The target was the UPF0102 protein H0T91_12725 from Actinomycetes.

Target sequence: MADGGTGRVGRGADGYVPGPHRPGRQEVGALGEDLAVAELEQQGMEILARNWRCKMGEIDIVALEAAGERRTLVFCEVKCRTGLAFGLPLESITHAKLRKLRHLAAHWLVTQQVHAQDIRLDAIGVVMLPGEPPALTHVRGIG

Starting nanobody, numbered sequentially along the chain: DVQLVESGGGLVQPGGSLRLSCAASESISNFEHMAWYRQGPGEQRELVAVIPDDGPAHYADSVKGRFTISRDNAKNMVYLLMSNLRPEDTAVYYCNRIGRSPWGQGTQVTVSS

Structure prediction before any mutation:
């Protein structure tokens, strides 16, 4: 795999790595996902899987939402930004991405055999601006 | 509520084929996923195939390569073509919108030598 994460020169003695690579990108994504998980848990959802992978791709979060006796499996895409130069995080969710998430959800269902009455595709946008608390937008039912 | 009526089951020898049908009482074009489940004697209901409204189907490993789910939104029909049937495929088969009540009566498939 030719990974764009291969920056120049390795780390210096104090962990600082000078060069053209973009430090903190993986850390920003991981923090954004942690915040999304916390948000879903605060809403009362049970997290069933994170970063579930198969040959077709990856589902960021799979959660179970219970409302009374009705159980909904929620397949959640997380988009994180540290600025708004490229628009709001959720503006990048295209029909093609929705179709892919729909197929990943179908594959998850047949492999994990978890029972539910409904399926829902959700998205959580996370904007992390310097000096500001993270801003989360949770869109229920993007499909 | 949508009523789903399964049919096409029967007795078949190992290696044989069957085509199951599921007739819906109203339009299924807005249902993002349609599915076939099965329940063998004394077993929990198992999801065997799922078809999204706009793309390829997905299958449980136990039936992959032998079963084909399809949907005809214009006719409000969902199908399961089963080939190379084995005794362990013996079950009542149900069509559903992913676990939603009510369930139909199902259609019995029996694979016996």
């Amino acid at each position: 795999m030719a990974d764009g994460g291969t920056g120049r020169v390795g780390r210096g003695a104090d962990g600082y790595v000078p060069g053209p690579h973009r430090p903190g990108r993986q850390e920003v994504g991981a923090l954004g996902e942690d915040l999304a998980v916390a948000e879903l848990e605060q809403q009362g959802m049970e997290i069933l899987a994170r970063n579930w992978r198969c040959k077709m791709g990856e589902i960021d979060i799979v959660a179970l939402e219970a409302a009374g006796e009705r159980r909904t499996l929620v397949f959640c895409e997380v988009k994180c930004r540290t600025g708004l130069a490229f628009g709001l995080p959720l503006e990048s969710i295209t029909h093609a991405k929705l179709r892919k998430l729909r197929h990943l959800a179908a594959h998850w269902l047949v492999t994990q055999q978890v029972h539910a009455q409904d399926i829902r595709l959700d998205a959580i946008g996370v904007v992390m601006l310097p000096g500001e608390p993270p801003a989360l937008t949770h869109v229920r039912g993007i499909g | 509520d949508v009523q789903l009526v399964e049919s096409g089951g029967g007795l078949v020898q190992p290696g044989g084929s069957l085509r199951l049908s599921c007739a819906a009482s109203e339009s299924i074009s807005n249902f993002e996923h349609m599915a076939w489940y099965r329940q063998g004697p004394g077993e929990q209901r198992e999801l065997v195939a799922v078809i999204p409204d706009d793309g390829p189907a997905h299958y449980a490993d136990s039936v992959k390569g032998r079963f084909t789910i399809s949907r005809d939104n214009a006719k409000n029909m969902v199908y399961l073509l089963m080939s190379n049937l084995r005794p362990e495929d013996t079950a009542v088969y149900y069509c559903n919108r992913i676990g939603r009540s009510p369930w139909g009566q199902g259609t019995q498939v029996t694979v016996s030598s």

All structures and binding changes described here are computer predictions, not laboratory observations.

## Mutant 1: P56I

Pro56, in the binder's CDR2, rested against His103 on a target helix. Swapping it for isoleucine gave a predicted gain. Ile56 kept that contact, and the binder's Asp54 picked up a hydrogen bond to the same histidine, perhaps because the loop settled better without proline's rigid ring. This mutant became the parent, the design on which further swaps were made.

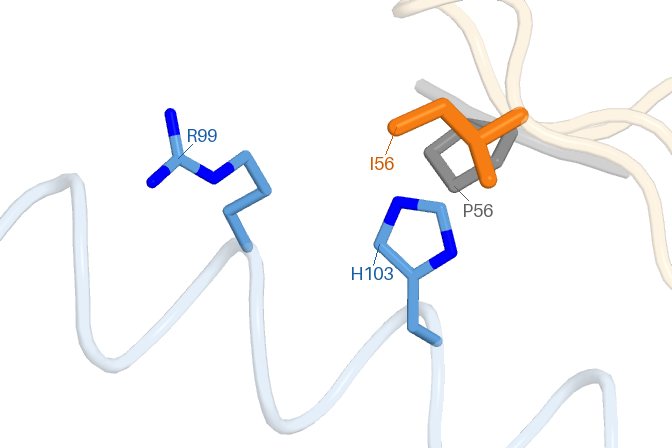
P56I beside target Arg99 and His103, with the old side chain in gray, the new one in orange and target residues in blue. The close-ups each come from a single predicted structure, whose polar contacts are dashed; the description keeps to bonds found in a majority of the models.

## Mutant 2: H58Y

His58 of CDR2 lay against target Met56, His103, Ala106 and His107, and hydrogen-bonded to His103. Tyrosine here was predicted to be harmless but no improvement. It retained those interactions and also reached target Val110, suggesting that one polar ring could stand in for the other. The parent was unchanged.

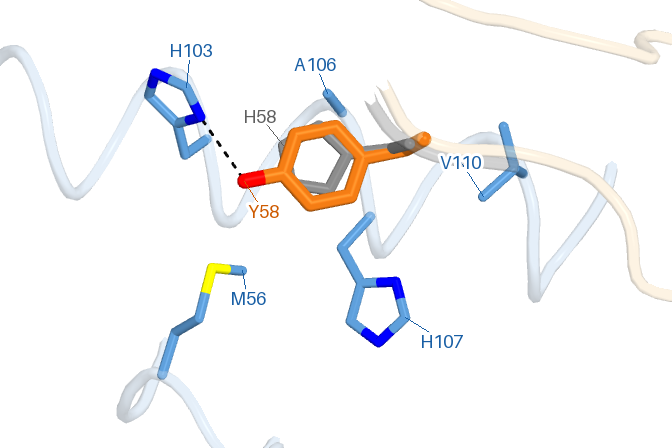
H58Y with target Met56, His103, Ala106, His107 and Val110.

## Mutant 3: P52H/H58N/Y59V

In CDR2, Pro52 touched target His103, His58 covered the patch around it, and Tyr59 grazed target Val110. The mutant scored far below the parent and was dropped. No reliable binding arrangement emerged, so contacts could not explain the loss, although removing the ring at 58 may have contributed.

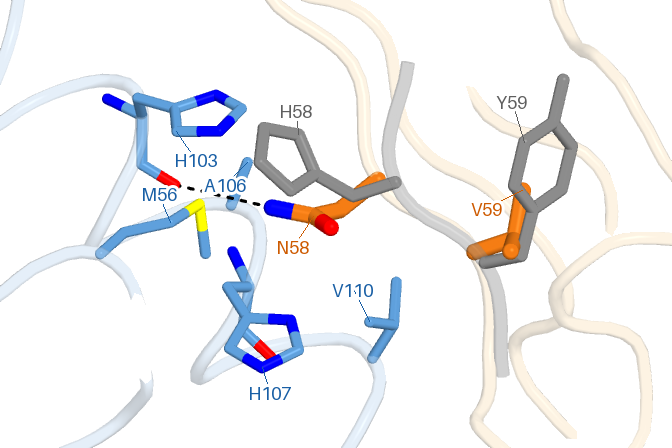
H58N and Y59V with target Met56, His103, Ala106, His107 and Val110.

## Mutant 4: E32N/D54N/G99P

Glu32 of CDR1 leaned on target Arg102, Asp54 hydrogen-bonded to target His103, and Gly99 of CDR3 skimmed the target's His115–Gln117 loop. A large predicted loss followed, and the parent stayed. The complex could not be modelled with confidence. Removing two negative charges near an arginine-bearing helix was one possible cause, and stiffening CDR3 with proline another.

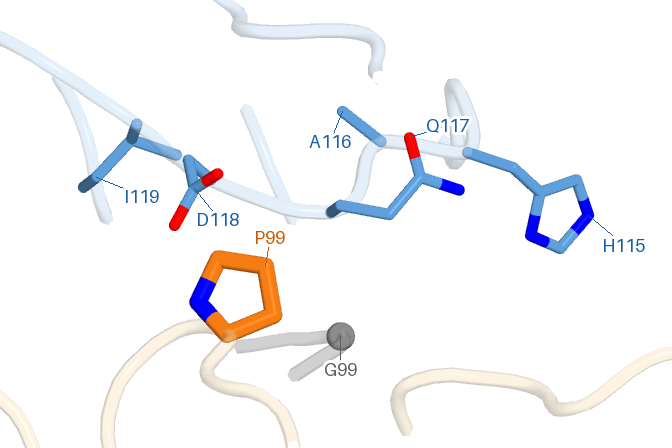
G99P with target residues His115 to Ile119.

## Mutant 5: E32Q/H58D/Y59W

These swaps replaced the binder's Glu32 against target Arg102, His58 against the His103 patch, and Tyr59 at the edge of Val110. The mutant scored about level with the parent and was not kept.

The binder shifted on the target. Gln32 hydrogen-bonded to target Arg102, His103 and the Arg99 backbone, while Asp58 bonded to His107 and touched Val110. Trp59 remained peripheral. New polar contacts may have offset the packing lost at binder positions 56 and 58.

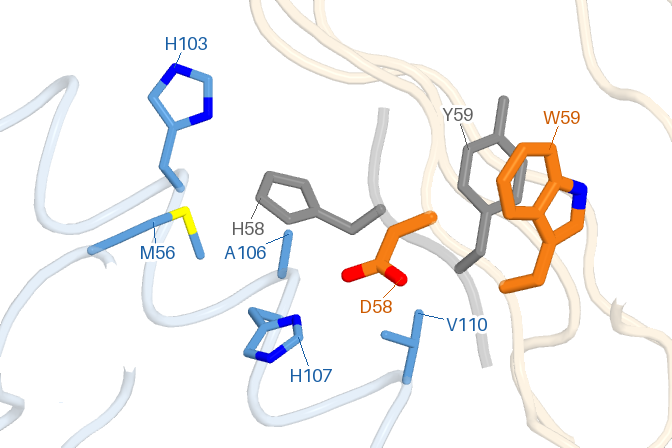
H58D and Y59W with target Met56, His103, Ala106, His107 and Val110.

## Mutant 6: P52M/H58F/G99L

The binder's Pro52 touched only target His103, His58 both packed and hydrogen-bonded there, and Gly99 hardly met the target. Together, the swaps were predicted to be helpful, and the mutant became the parent.

Met52 stretched across target Arg102, His103 and Ala106, while Leu99 lay along Ala116, Gln117 and Asp118. Phe58 preserved the ring's packing without its hydrogen bond. Burying more surface probably outweighed that missing bond, though no single swap could be credited.

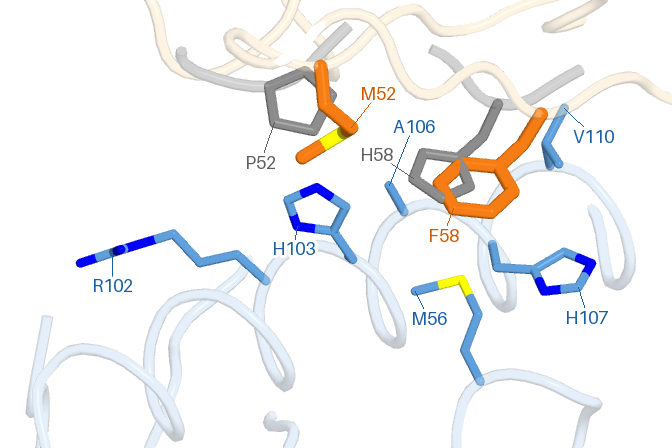
H58F and P52M with target Met56, Arg102, His103, Ala106, His107 and Val110.

## Mutant 7: D54N/I56Q/Y59F

Asp54 and Ile56 of CDR2 both met target His103, the aspartate through a hydrogen bond, while Tyr59 brushed target Val110 and Thr111. This combination scored far below the parent and was discarded. None of the new side chains made more than glancing contact, and the binder's Phe58 came away from His103 and Ala106. CDR2 appeared to have loosened its hold on the helix.

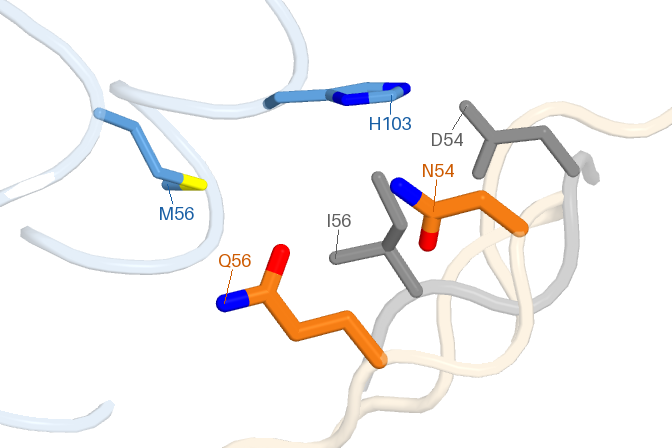
D54N and I56Q with target Met56 and His103.

## Mutant 8: H33E/I98L

His33 of CDR1 had no lasting target contact in this parent, and Ile98 of CDR3 sat against target Leu109. The pair brought a predicted gain and was carried forward.

Leu98 reached both Leu109 and Ile119, so its different branching may have suited this hydrophobic patch. Glu33 only grazed target Arg102, but could have added electrostatic attraction.

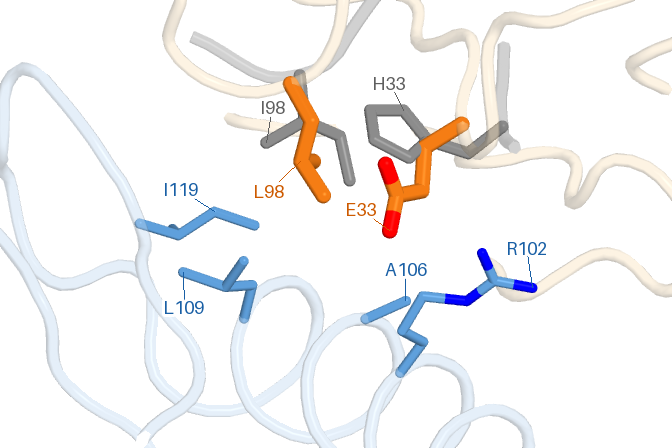
I98L and H33E with target Arg102, Ala106, Leu109 and Ile119.

## Mutant 9: F58Y

The binder's Phe58 covered target Met56, His103, Ala106, His107 and Val110 without a hydrogen bond. With a hydroxyl added, the mutant scored above the parent and replaced it.

Tyr58 held the same packing and restored the bond to His103. That could explain why tyrosine improved on phenylalanine yet had only matched histidine, which already made the bond. In CDR3, Leu99 also regained target Gln117, and Arg100 met target Ile119.

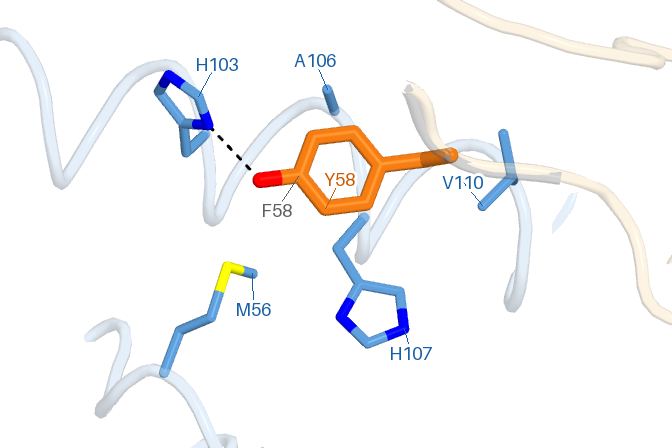
F58Y with target Met56, His103, Ala106, His107 and Val110.

## Mutant 10: D54M/Y58R/Y59D

The binder's Asp54 formed a salt bridge with target Arg99 and, like Tyr58, hydrogen-bonded to His103. Tyr59 lay just within reach of target Val110. Replacing all three was predicted to be very harmful, so the parent stood. No dependable model of the complex resulted, plausibly because both hydrogen-bond partners of His103 had been removed at once.

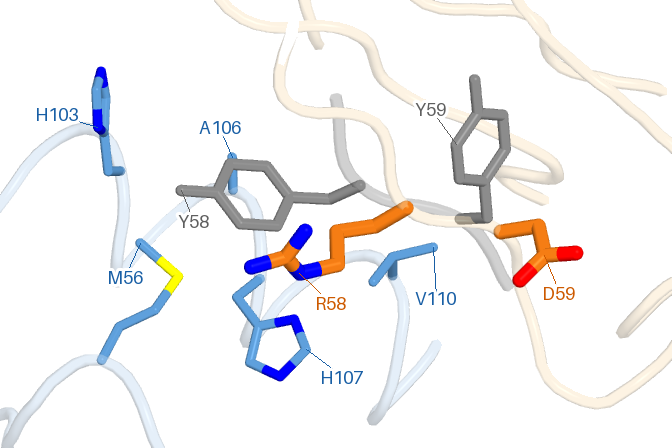
Y58R and Y59D with target Met56, His103, Ala106, His107 and Val110.

## Mutant 11: E33L/D54T/L98Q

In the parent, Glu33 grazed target Arg102, Asp54 engaged Arg99 and His103, and Leu98 packed against Leu109 and Ile119. The predicted loss was large, and the swaps were abandoned.

The binder moved, leaving all three new residues with only faint contacts and pulling its Ile56 and Tyr58 off target His103. Losing two acids while placing a polar amide on a hydrophobic patch was a likely explanation.

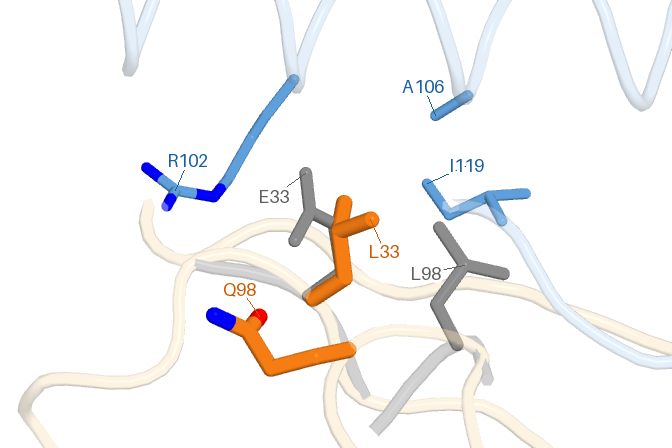
L98Q and E33L with target Arg102, Ala106 and Ile119, the old binder overlaid on the new pose.

## Mutant 12: L99I

Leu99 of CDR3 ran along target Ala116, Gln117 and Asp118. Its isomer scored below the parent, which was retained. Ile99 actually touched more of the target, adding Leu109 and Ile119, although the binder's Arg100 lost Ile119. The contacts did not readily explain the result; branching close to the backbone may have strained the loop.

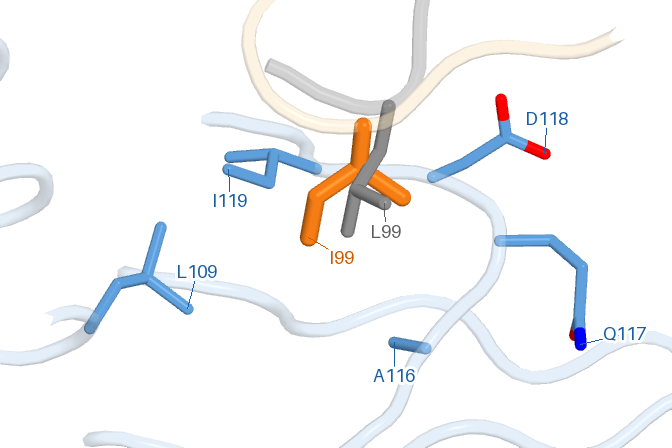
L99I with target Leu109 and Ala116 to Ile119.

## Mutant 13: Y58R

The binder's Tyr58 spanned target Met56, His103, Ala106, His107 and Val110. Arginine in its place caused a large predicted loss and was rejected. Arg58 kept only Met56 and His107, and the hydrogen bond to His103 disappeared. A flexible, positive side chain probably fitted this patch poorly, and this swap alone could have accounted for the result of mutant 10.

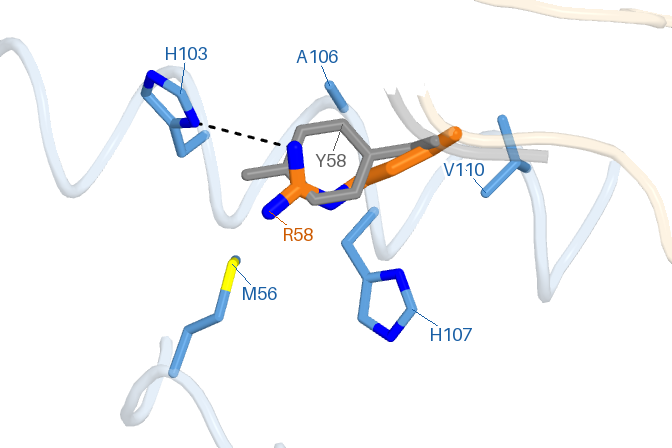
Y58R with target Met56, His103, Ala106, His107 and Val110.

## Mutant 14: D53P/R100N

Asp53 of CDR2 made a salt bridge with target Arg99, and Arg100 of CDR3 rested on target Ile119. The swaps were predicted to be harmful and were not adopted. Pro53 had no steady contact, and Asn100 merely brushed target Gln117. A new salt bridge between the binder's Glu33 and target Arg102 apparently did not compensate.

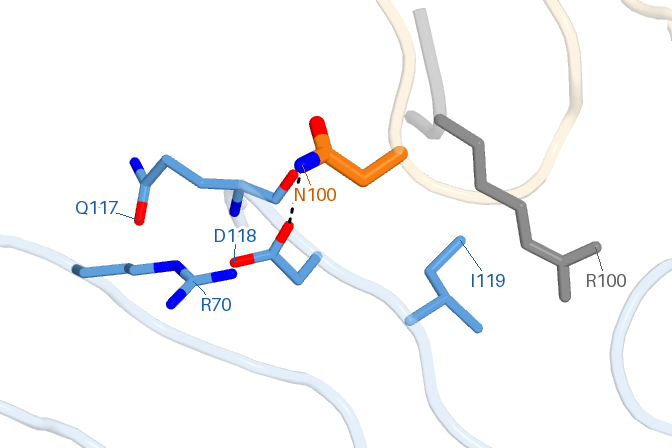
R100N with target Arg70, Gln117, Asp118 and Ile119.

## Mutant 15: E33L

Glu33 of CDR1 made only slight contact with target Arg102. The leucine mutant scored far below the parent and was set aside. Leu33 found no stable partner, and CDR3 contacts rearranged around target Gln117 and Ile119. These small changes hardly explained so large a drop. Position 33 may have needed a polar side chain, with glutamate also offering longer-range attraction to the target's arginines.

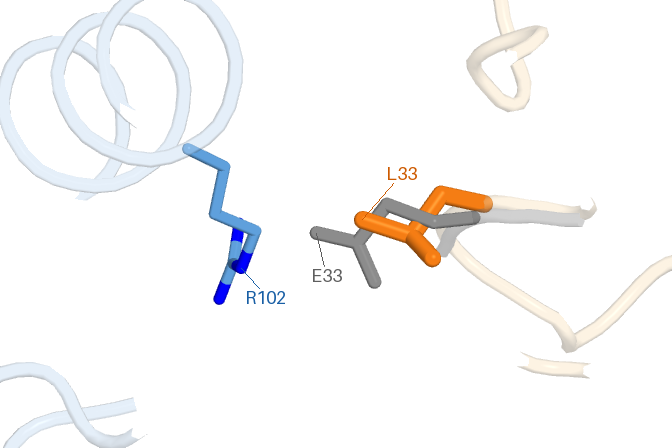
E33L with target Arg102.

## The final design and the target's preferences

Mutant 9 was the best design overall, carrying H33E/P52M/P56I/H58Y/I98L/G99L relative to the start. It scored far above the starting nanobody, and its interface was predicted with confidence.

Final sequence: DVQLVESGGGLVQPGGSLRLSCAASESISNFEEMAWYRQGPGEQRELVAVIMDDGIAYYADSVKGRFTISRDNAKNMVYLLMSNLRPEDTAVYYCNRLLRSPWGQGTQVTVSS

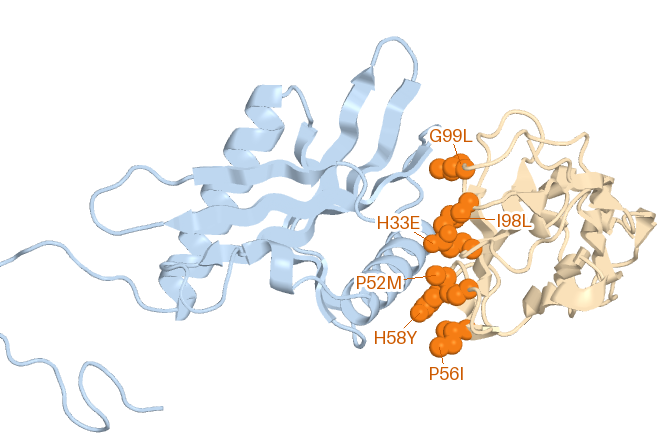
The final complex, with the target in pale blue, the binder in pale orange and side chains that differ from the start as orange spheres.

The predictions favored a CDR2 fitted closely around target His103, with Met52 and Ile56 supplying hydrophobic packing and Tyr58 supplying both a ring and a hydrogen bond. They also favored acids facing the target's arginines: Asp53 and Asp54 toward Arg99, and Glu33 near Arg102. Every mutant that replaced Asp54 showed a large predicted loss, though each carried other swaps too.

Further along the target, leucines at binder positions 98 and 99 suited the Leu109/Ile119 patch and the Ala116–Asp118 stretch, with Arg100 also resting on Ile119. Framework Leu47 and CDR2 Val50, never varied, covered target Ala106, Leu109 and Val110. The swaps most clearly disfavored, each tested alone, were arginine at 58, leucine at 33 and, less severely, isoleucine at 99.